An antibody Fv against a Cupriavidus DUF2795 protein

The binder covered a surface of helices and loops on a DUF2795 domain-containing protein from Cupriavidus, where exposed prolines and a phenylalanine lay among polar, acidic and basic side chains.

Target sequence: MTQKQTDQGKSGSSGKGAAQGGKGGEGGREEPSPIDVQKSLKGIDFPATKDDILSRARDGGASEEVMAELEQLPERDYDSPAEISRELGKLH

Starting Fv: VH: EVQLVQSGAEVKKPGASVKVSCKASGYTVADYSTHWVRQAPGQGLEWIGYIFPFYEIITYRRKFQGRVTMTADTSTSTVYMELSSLRSEDTAVYYCARGNDQTYSFDYWGQGTLVTVSS VL: DVQVTQSPSSLSASVGDRVTITCRSSQSLLGPDGNNRLSWYLHKPGKAPQLLIYEASNLESGVPDRFSGSGSGTDFTLTISSLQPEDFATYYCQQAVQATVTFGQGTKVEIK

Predicted structure:
């Protein structure tokens, strides 16, 4: 009976779900794509602090643009990729 | 239609390993976390851990660290959980479940796989 | 790990009764987005668990509206307003903060 789509907010899990994040691309600026951010965080462990996220991204070869974006995250613990994506979405 | 179908029941001796499969259909398995939960006879539900293939995330409950391995084959839409060094207290029904990363809930479950560990 | 404890462990009830089950957490389950990371499941022997309530109070699609959830932070309640024959089952709350998952010990709802 459940016909929920991934972008309907009913997909994913309690615990550690992945973000199917919102829209890609911001107005054609040089800001990093959501995909580039996600690639730099592959293998990250949760829960993660902002410092953990920055460290993982550096180790993952994140570009200067990706690092600059992540530096703007609020200082808090993050429990999933979806939480990182939500906070990044608020910056734009 | 979203569905999770697990492999059949297993009987194992102490010290052996078991590998349970969970075949997903109706969605892209890489885009979701898959959790493993078990229920021993007369006991409640016990979370074991999860795998999220897109992010390459694997997390095990500390109790199972060192004995459990989760893998995914996205080309066959199948997730696996292997539990080694089996003991009689590992006798349980093992479930896979799809995770919702927005709500932190388990919306679809496999039918369960009974694993019996006896000497 | 964050622990959740259900009360009661079991109860007996008749069809038509109002049933209330509580779940108490050792830590707040309120996430930074303002949503509680608390879900309720129904589980019958031989069947897979079924999600009833997510984020403490949101009814899962296809679940009858006699089920409702309430509470925030550390104290949560599942209510069945008028128990039906298919509702005799074991109920579990489930938390998901700090990137881990814990289930309550379960509440068995039996026919009186």
């Amino acid at each position: 009976m459940t016909q929920k789509q991934t972008d309907q907010g009913k997909s994913g899990s309690s615990g550690k779900g992945a973000a199917q994040g919102g829209k890609g691309g911001e107005g054609g600026r040089e800001e990093p794509s959501p995909i580039d951010v996600q690639k730099s965080l592959k293998g990250i462990d949760f829960p993660a602090t902002k410092d953990d996220i920055l460290s993982r991204a550096r180790d993952g070869g994140a570009s200067e643009e990706v690092m600059a974006e992540l530096e703007q995250l609020p200082e808090r613990d993050y429990d999933s990729p979806a939480e990182i994506s939500r906070e990044l979405g608020k910056l734009h | 239609e979203v569905q999770l179908v697990q492999s059949g029941a297993e009987v194992k001796k102490p010290g052996a390993s078991v590998k349970v499969s969970c075949k997903a259909s109706g969605y892209t398995v890489a885009d979701y976390s898959t959790h493993w939960v078990r229920q021993a006879p007369g006991q409640g539900l016990e979370w074991i851990g999860y795998i999220f293939p897109f992010y390459e995330i694997i997390t095990y409950r500390r109790k199972f660290q060192g004995r459990v391995t989760m893998t995914a084959d996205t080309s066959t839409s199948t997730v696996y959980m292997e539990l080694s060094s089996l003991r009689s207290e590992d006798t349980a029904v093992y479930y896979c479940a799809r995770g919702n990363d927005q709500t932190y809930s388990f919306d679809y479950w496999g039918q369960g796989t009974l694993v019996t560990v006896s000497s | 790990d964050v622990q959740v404890t259900q009360s009661p462990s079991s109860l007996s009830a008749s069809v038509g009764d109002r049933v209330t089950i509580t779940c108490r957490s050792s830590q707040s389950l309120l996430g930074p987005d303002g949503n509680n990371r608390l879900s309720w499941y129904l589980h019958k022997p031989g069947k897979a668990p079924q999600l009833l309530i997510y984020e403490a109070s949101n009814l899962e699609s296809g679940v009858p509206d006699r089920f409702s959830g309430s509470g925030s932070g550390t104290d949560f309640t599942l209510t069945i307003s008028s128990l039906q024959p298919e509702d005799f089952a074991t109920y579990y709350c489930q938390q998901a903060v700090q990137a881990t998952v814990t289930f309550g010990q379960g509440t068995k709802v039996e026919i009186k």

Nothing was tested at the bench, and all structures and effects on binding were computed. A script chose each change and applied it to the working design, the best variant so far. Numbering is sequential along each chain. Binder residues are marked VH or VL, and unmarked numbered residues are the target's.

Step 1 changed VH glutamine 102 to glutamate in CDR-H3, where the glutamine had hydrogen-bonded to Arg86. The binder with glutamate was predicted to be a far stronger hit than the start and became the working design. In a shifted pose, the glutamate only grazed Ala82 and Arg86, and VH Ile57 left Pro81. Attraction to the arginine may have helped, but these contacts did not explain so large a gain.

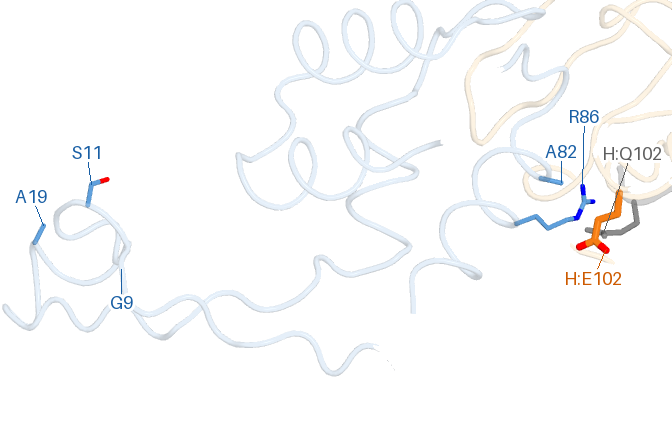
VH glutamine 102 (gray) to glutamate (orange), with target residues including Ala82 and Arg86 in blue. Only one of the repeated predictions is pictured each time, with dashes for its possible hydrogen bonds; the text goes by what most predictions agree on, which may be fewer bonds.

Step 2 changed VL proline 32 to leucine in CDR-L1. The proline had rested against Arg76. Predicted binding was greatly weakened relative to the working design. Leucine reached both Arg76 and Tyr78, but the binder moved and VH Asp101 lost a backbone hydrogen bond with Ser80. Proline's rigid ring may have held the loop in a useful shape.

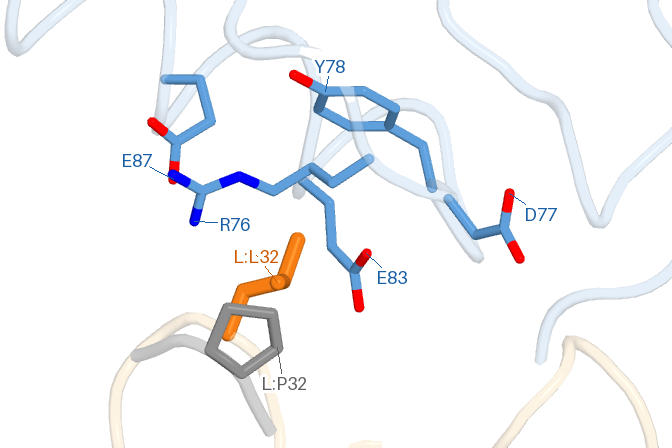
VL proline 32 to leucine, with target Arg76, Asp77 and Tyr78.

Step 3 took VH tyrosine 104 to isoleucine. This CDR-H3 tyrosine had lain against Asp79, Ser80 and Glu83, hydrogen-bonding to the latter two. Modelled affinity after the change was reduced. Isoleucine merely brushed Ser80, and new contacts elsewhere with Pro81 and Ala82 did not compensate. A short hydrocarbon side chain with no hydroxyl probably suited this polar patch poorly.

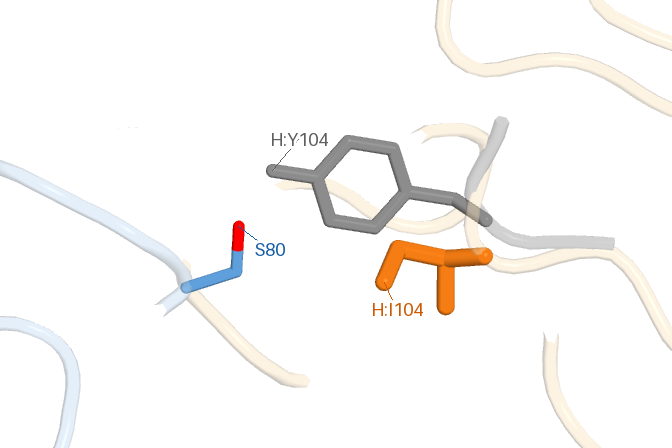
VH tyrosine 104 to isoleucine, with target Ser80.

Step 4 changed VH tyrosine 55 to isoleucine in CDR-H2. The tyrosine had packed against Gln38 and Pro81, with a hydrogen bond to Gln38 and a backbone-to-backbone one to Gly43. Judged against the working design, the variant's predicted hold was far looser. It could not be placed reliably on the target, suggesting that the flat ring had helped seat the binder.

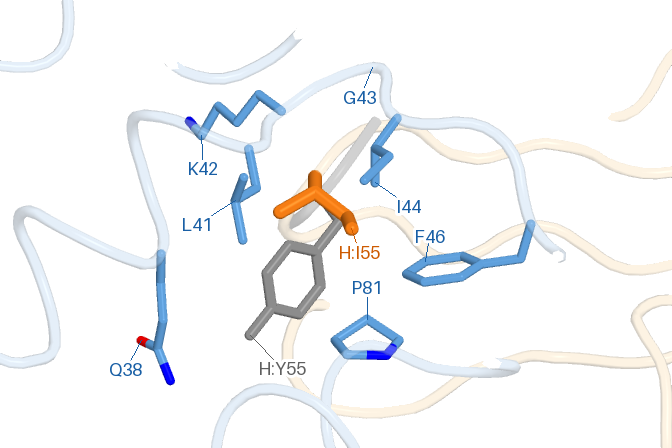
VH tyrosine 55 to isoleucine, overlaid on the earlier pose, with target Gln38, Gly43 and Pro81.

Step 5 changed the neighbouring VH phenylalanine 54 to asparagine. Its ring had covered Ile35 and Gln38 on a target helix. The resulting binder was a weaker predicted hit than the working design. Asparagine kept the contact with Gln38 but not Ile35, so the likely cost was lost hydrophobic packing.

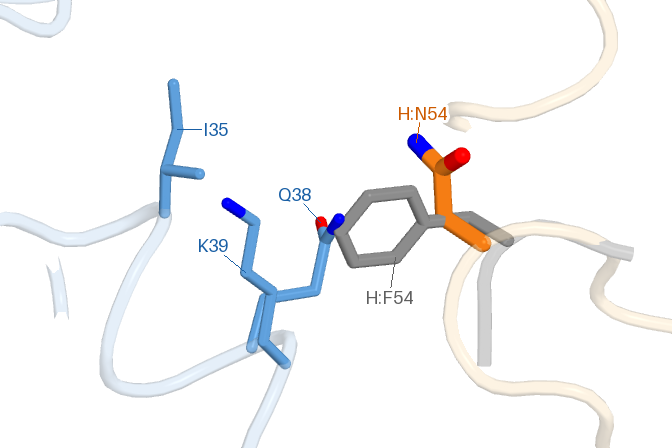
VH phenylalanine 54 to asparagine, with target Ile35, Gln38 and Lys39.

Step 6 took VH glutamate 102 to tryptophan, replacing a side chain in light contact with Ala82 and Arg86. Computed binding was much weakened. Tryptophan pressed against Gln8, Ala82 and Arg86, and VH Ile57 regained Pro81, but the backbone hydrogen bond between VH Asp101 and Ser80 disappeared. The bulky double ring may have pushed CDR-H3 out of position.

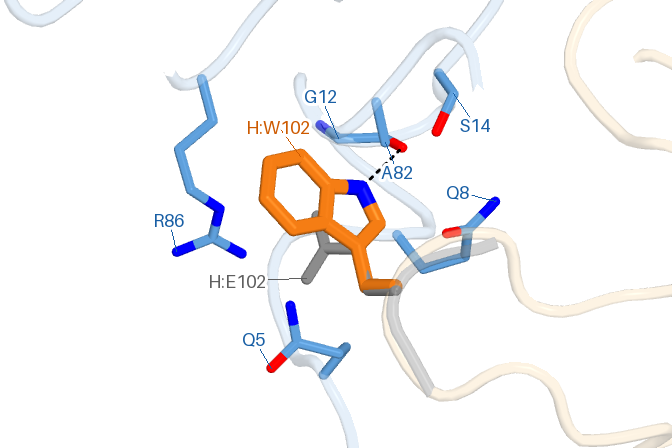
VH glutamate 102 to tryptophan, with target Gln8, Ala82 and Arg86.

Step 7 changed VH phenylalanine 52 to tyrosine in CDR-H2, where the ring had only just reached Pro81. Predicted affinity improved, and the change was carried forward. Tyrosine settled against Pro81, while VH Tyr55 gained Leu41 and VH Asp101 hydrogen-bonded to the backbone of Ala82. Aromatic rings pack well against proline, and the added hydroxyl perhaps encouraged a closer fit, though it had no evident partner on the target.

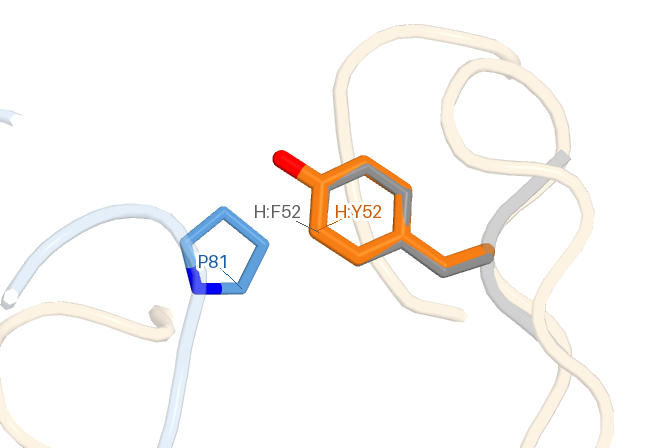
VH phenylalanine 52 to tyrosine, with target Pro81.

Step 8 changed VH isoleucine 58 to threonine, at a CDR-H2 position with no lasting target contact. The modelled hold was neither firmer nor looser than the working design's, and isoleucine stayed. Threonine also remained clear of the target, which probably explained the tolerance, although the adjacent VH Ile57 picked up Ile44.

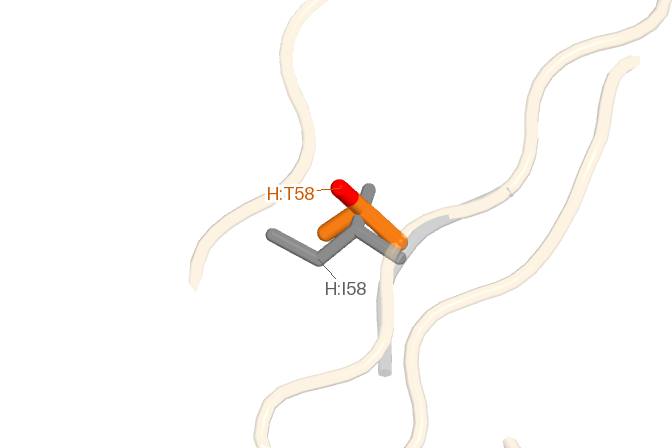
VH isoleucine 58 to threonine, with no target residue near enough to draw.

Step 9 took VL arginine 37 to glycine in CDR-L1. The arginine had formed salt bridges with Asp79 and Glu83 while lying near the similarly charged Arg76. The glycine variant was predicted to be a far weaker hit. No dependable pose emerged. Removing the whole side chain may have left a gap beside the acidic patch or made the loop too flexible.

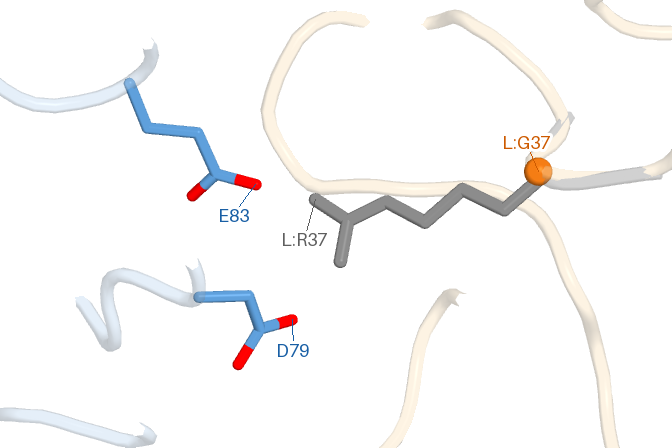
VL arginine 37 to glycine, overlaid on the earlier pose, with target Asp79 and Glu83.

Step 10 changed VL glutamine 98 to arginine in CDR-L3. The glutamine had skimmed Pro47 and Asp79. Computed binding improved relative to the working design, and arginine was kept. It lay against Pro47 and made a backbone hydrogen bond with Asp79. Its longer reach probably helped, and its charge may have suited the acidic surroundings, though no salt bridge appeared.

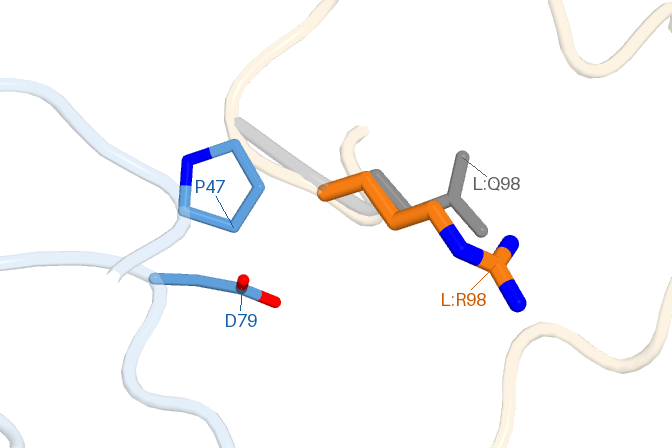
VL glutamine 98 to arginine, with target Pro47 and Asp79.

Step 11 changed VH tyrosine 55 to arginine. By then the tyrosine touched Gln38, Leu41 and Pro81, and its backbone still paired with that of Gly43. Expected affinity was sharply reduced. The complex was too uncertain for contacts to be read, but a flexible, charged chain was presumably a poor substitute for a ring beside leucine and proline.

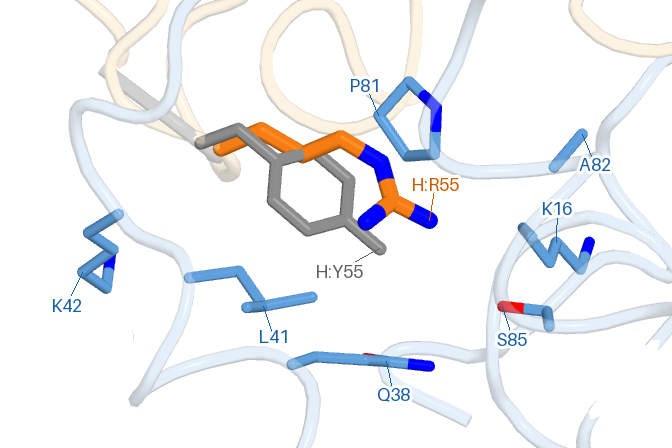
VH tyrosine 55 to arginine, overlaid on the earlier pose, with target Gln38, Leu41 and Pro81.

Step 12 took VH tyrosine 32 to histidine in CDR-H1. The tyrosine had touched Thr6 at the start but had no stable partner in the working design. The variant's predicted hold was about as firm as before, and tyrosine stayed. Histidine found no partner either, so the position seemed peripheral.

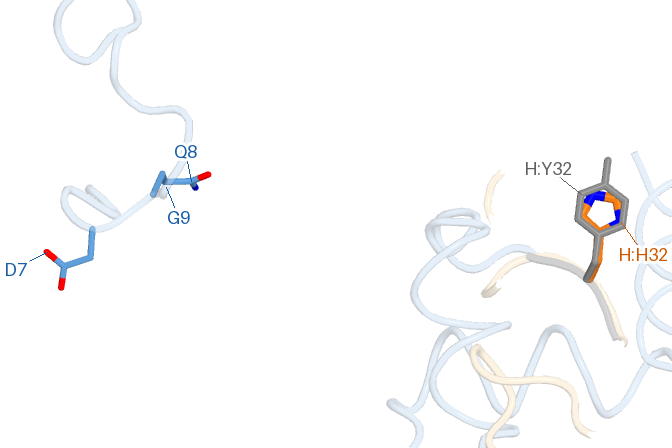
VH tyrosine 32 to histidine, with target Asp7, Gln8 and Gly9.

Step 13 changed VH tyrosine 55 to leucine, replacing the ring that lay among Gln38, Leu41 and Pro81. This binder was modelled as a far weaker hit than the working design. Leucine retained Gln38, Pro81 and the Gly43 backbone bond but missed Leu41. Packing was also lost between VH Phe54 and Ile35, VH Asp101 and Ala82, and VH Tyr104 and Asp79. Hydrophobicity alone was apparently insufficient without tyrosine's size and shape.

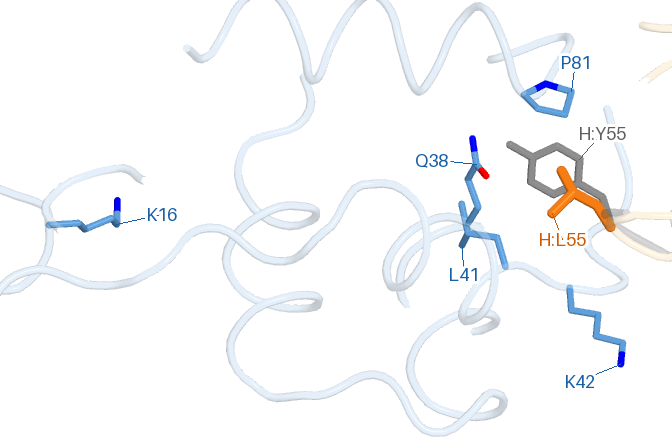
VH tyrosine 55 to leucine, with target Gln38, Leu41 and Pro81.

Step 14 changed VH aspartate 101 to leucine in CDR-H3. The aspartate had touched Ser80 and Ala82, with hydrogen bonds involving backbone at both. Predicted binding was essentially unchanged, and aspartate stayed. The binder adopted a different pose, in which leucine made a backbone hydrogen bond with Lys39. The tie may therefore have reflected an alternative fit, and said little about the value of the old contacts.

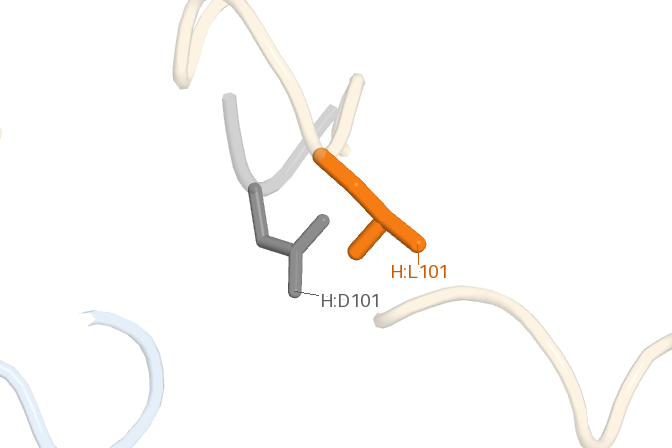
VH aspartate 101 to leucine, with the old binder overlaid on the new pose and no target residue near enough to draw.

Step 15 took VH glutamate 102 to histidine. In the working design, the glutamate now formed a salt bridge with Arg86, touched Ala82 and hydrogen-bonded to the backbone of Gly15. Computed affinity was about the same, and glutamate stayed. Histidine kept only the Ala82 contact, so the salt bridge appeared dispensable. The contacts left open why histidine matched glutamate when glutamine had not.

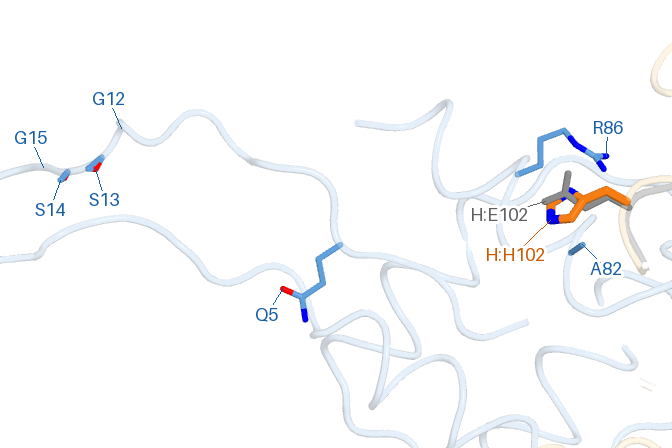
VH glutamate 102 to histidine, with target Gly15, Ala82 and Arg86.

Step 16 changed VL arginine 37 to histidine. At this point the arginine paired with Glu83 and remained near Arg76. Against the working design, the expected hold was neither firmer nor looser, and arginine stayed. Histidine made only glancing contact with Glu83. Together with the glycine result, this suggested that having a sizeable side chain mattered more than forming a salt bridge.

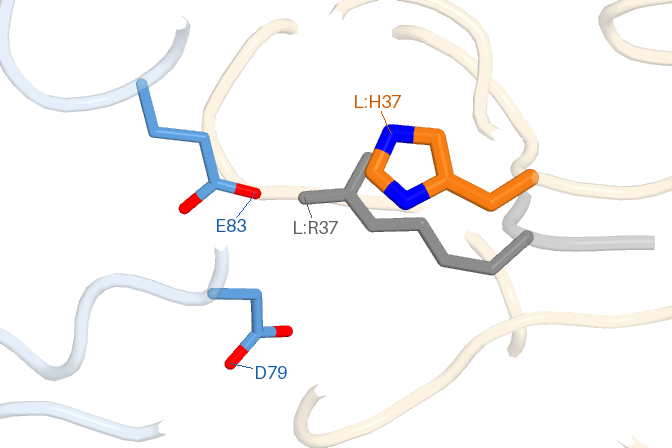
VL arginine 37 to histidine, with target Asp79 and Glu83.

Step 17 changed VH arginine 98 to tyrosine at the base of CDR-H3, where the arginine had made no consistent target contact. The binder with tyrosine was a comparable predicted hit and was not adopted. Tyrosine brushed Ser11, while Ala82 lost its hydrogen bond with VH Asp101 and its packing with VH Glu102. These rearrangements seemed to have little net effect.

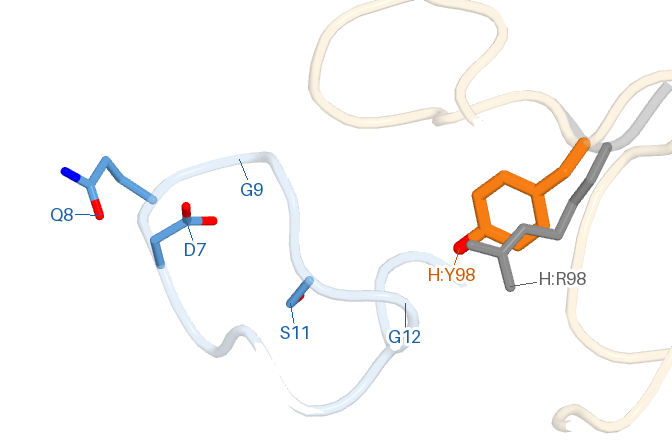
VH arginine 98 to tyrosine, with target Gln8, Gly9 and Ser11.

Step 18 took VH tyrosine 55 to glutamate, at the site bordered by Gln38, Leu41, Gly43 and Pro81. Modelled binding was weakened relative to the working design. In a different pose, glutamate touched Gln38 and made a backbone hydrogen bond with Ser85. Losing the ring's packing was the likely cost, and the new pose may have offset part of it.

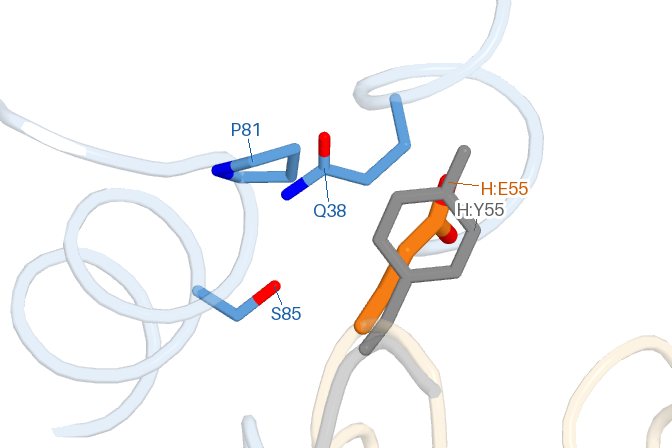
VH tyrosine 55 to glutamate, with the old binder overlaid on the new pose beside target Gln38, Pro81 and Ser85.

The best design overall carried three changes: VH glutamine 102 to glutamate, VH phenylalanine 52 to tyrosine and VL glutamine 98 to arginine. It was predicted to bind far better than the start, and its interface was modelled with confidence.

Final Fv: VH: EVQLVQSGAEVKKPGASVKVSCKASGYTVADYSTHWVRQAPGQGLEWIGYIYPFYEIITYRRKFQGRVTMTADTSTSTVYMELSSLRSEDTAVYYCARGNDETYSFDYWGQGTLVTVSS VL: DVQVTQSPSSLSASVGDRVTITCRSSQSLLGPDGNNRLSWYLHKPGKAPQLLIYEASNLESGVPDRFSGSGSGTDFTLTISSLQPEDFATYYCQQAVRATVTFGQGTKVEIK

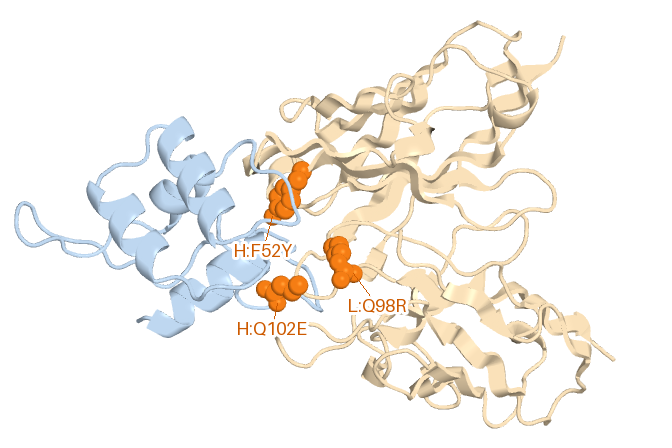
The final complex, with the target pale blue, the binder pale orange and the side chains that differ from the start as orange spheres.

For this target, the predictions favored an aromatic CDR-H2, with VH Tyr52 against Pro81, VH Phe54 over Ile35 and Gln38, and VH Tyr55 among Gln38, Leu41 and Pro81. They also favored VH Tyr104, whose ring and hydroxyl suited Ser80 and Glu83, and a medium-sized polar residue, glutamate or histidine, at VH position 102 beside Ala82. In VL, they preferred proline at 32, arginine or histidine at 37, and arginine at 98 reaching Pro47 and Asp79. The salt bridge from VH Glu56 to Lys42 and the packing of VH Ile57 and VL Ala99 against Phe46 were present but never varied.

The changes to avoid, by the same predictions, were non-aromatic replacements at VH positions 54, 55 and 104, tryptophan at VH 102, leucine at VL 32 and glycine at VL 37. Overall, predicted binding seemed to depend more on well-fitted rings and loop shape than on either salt bridge that was tested.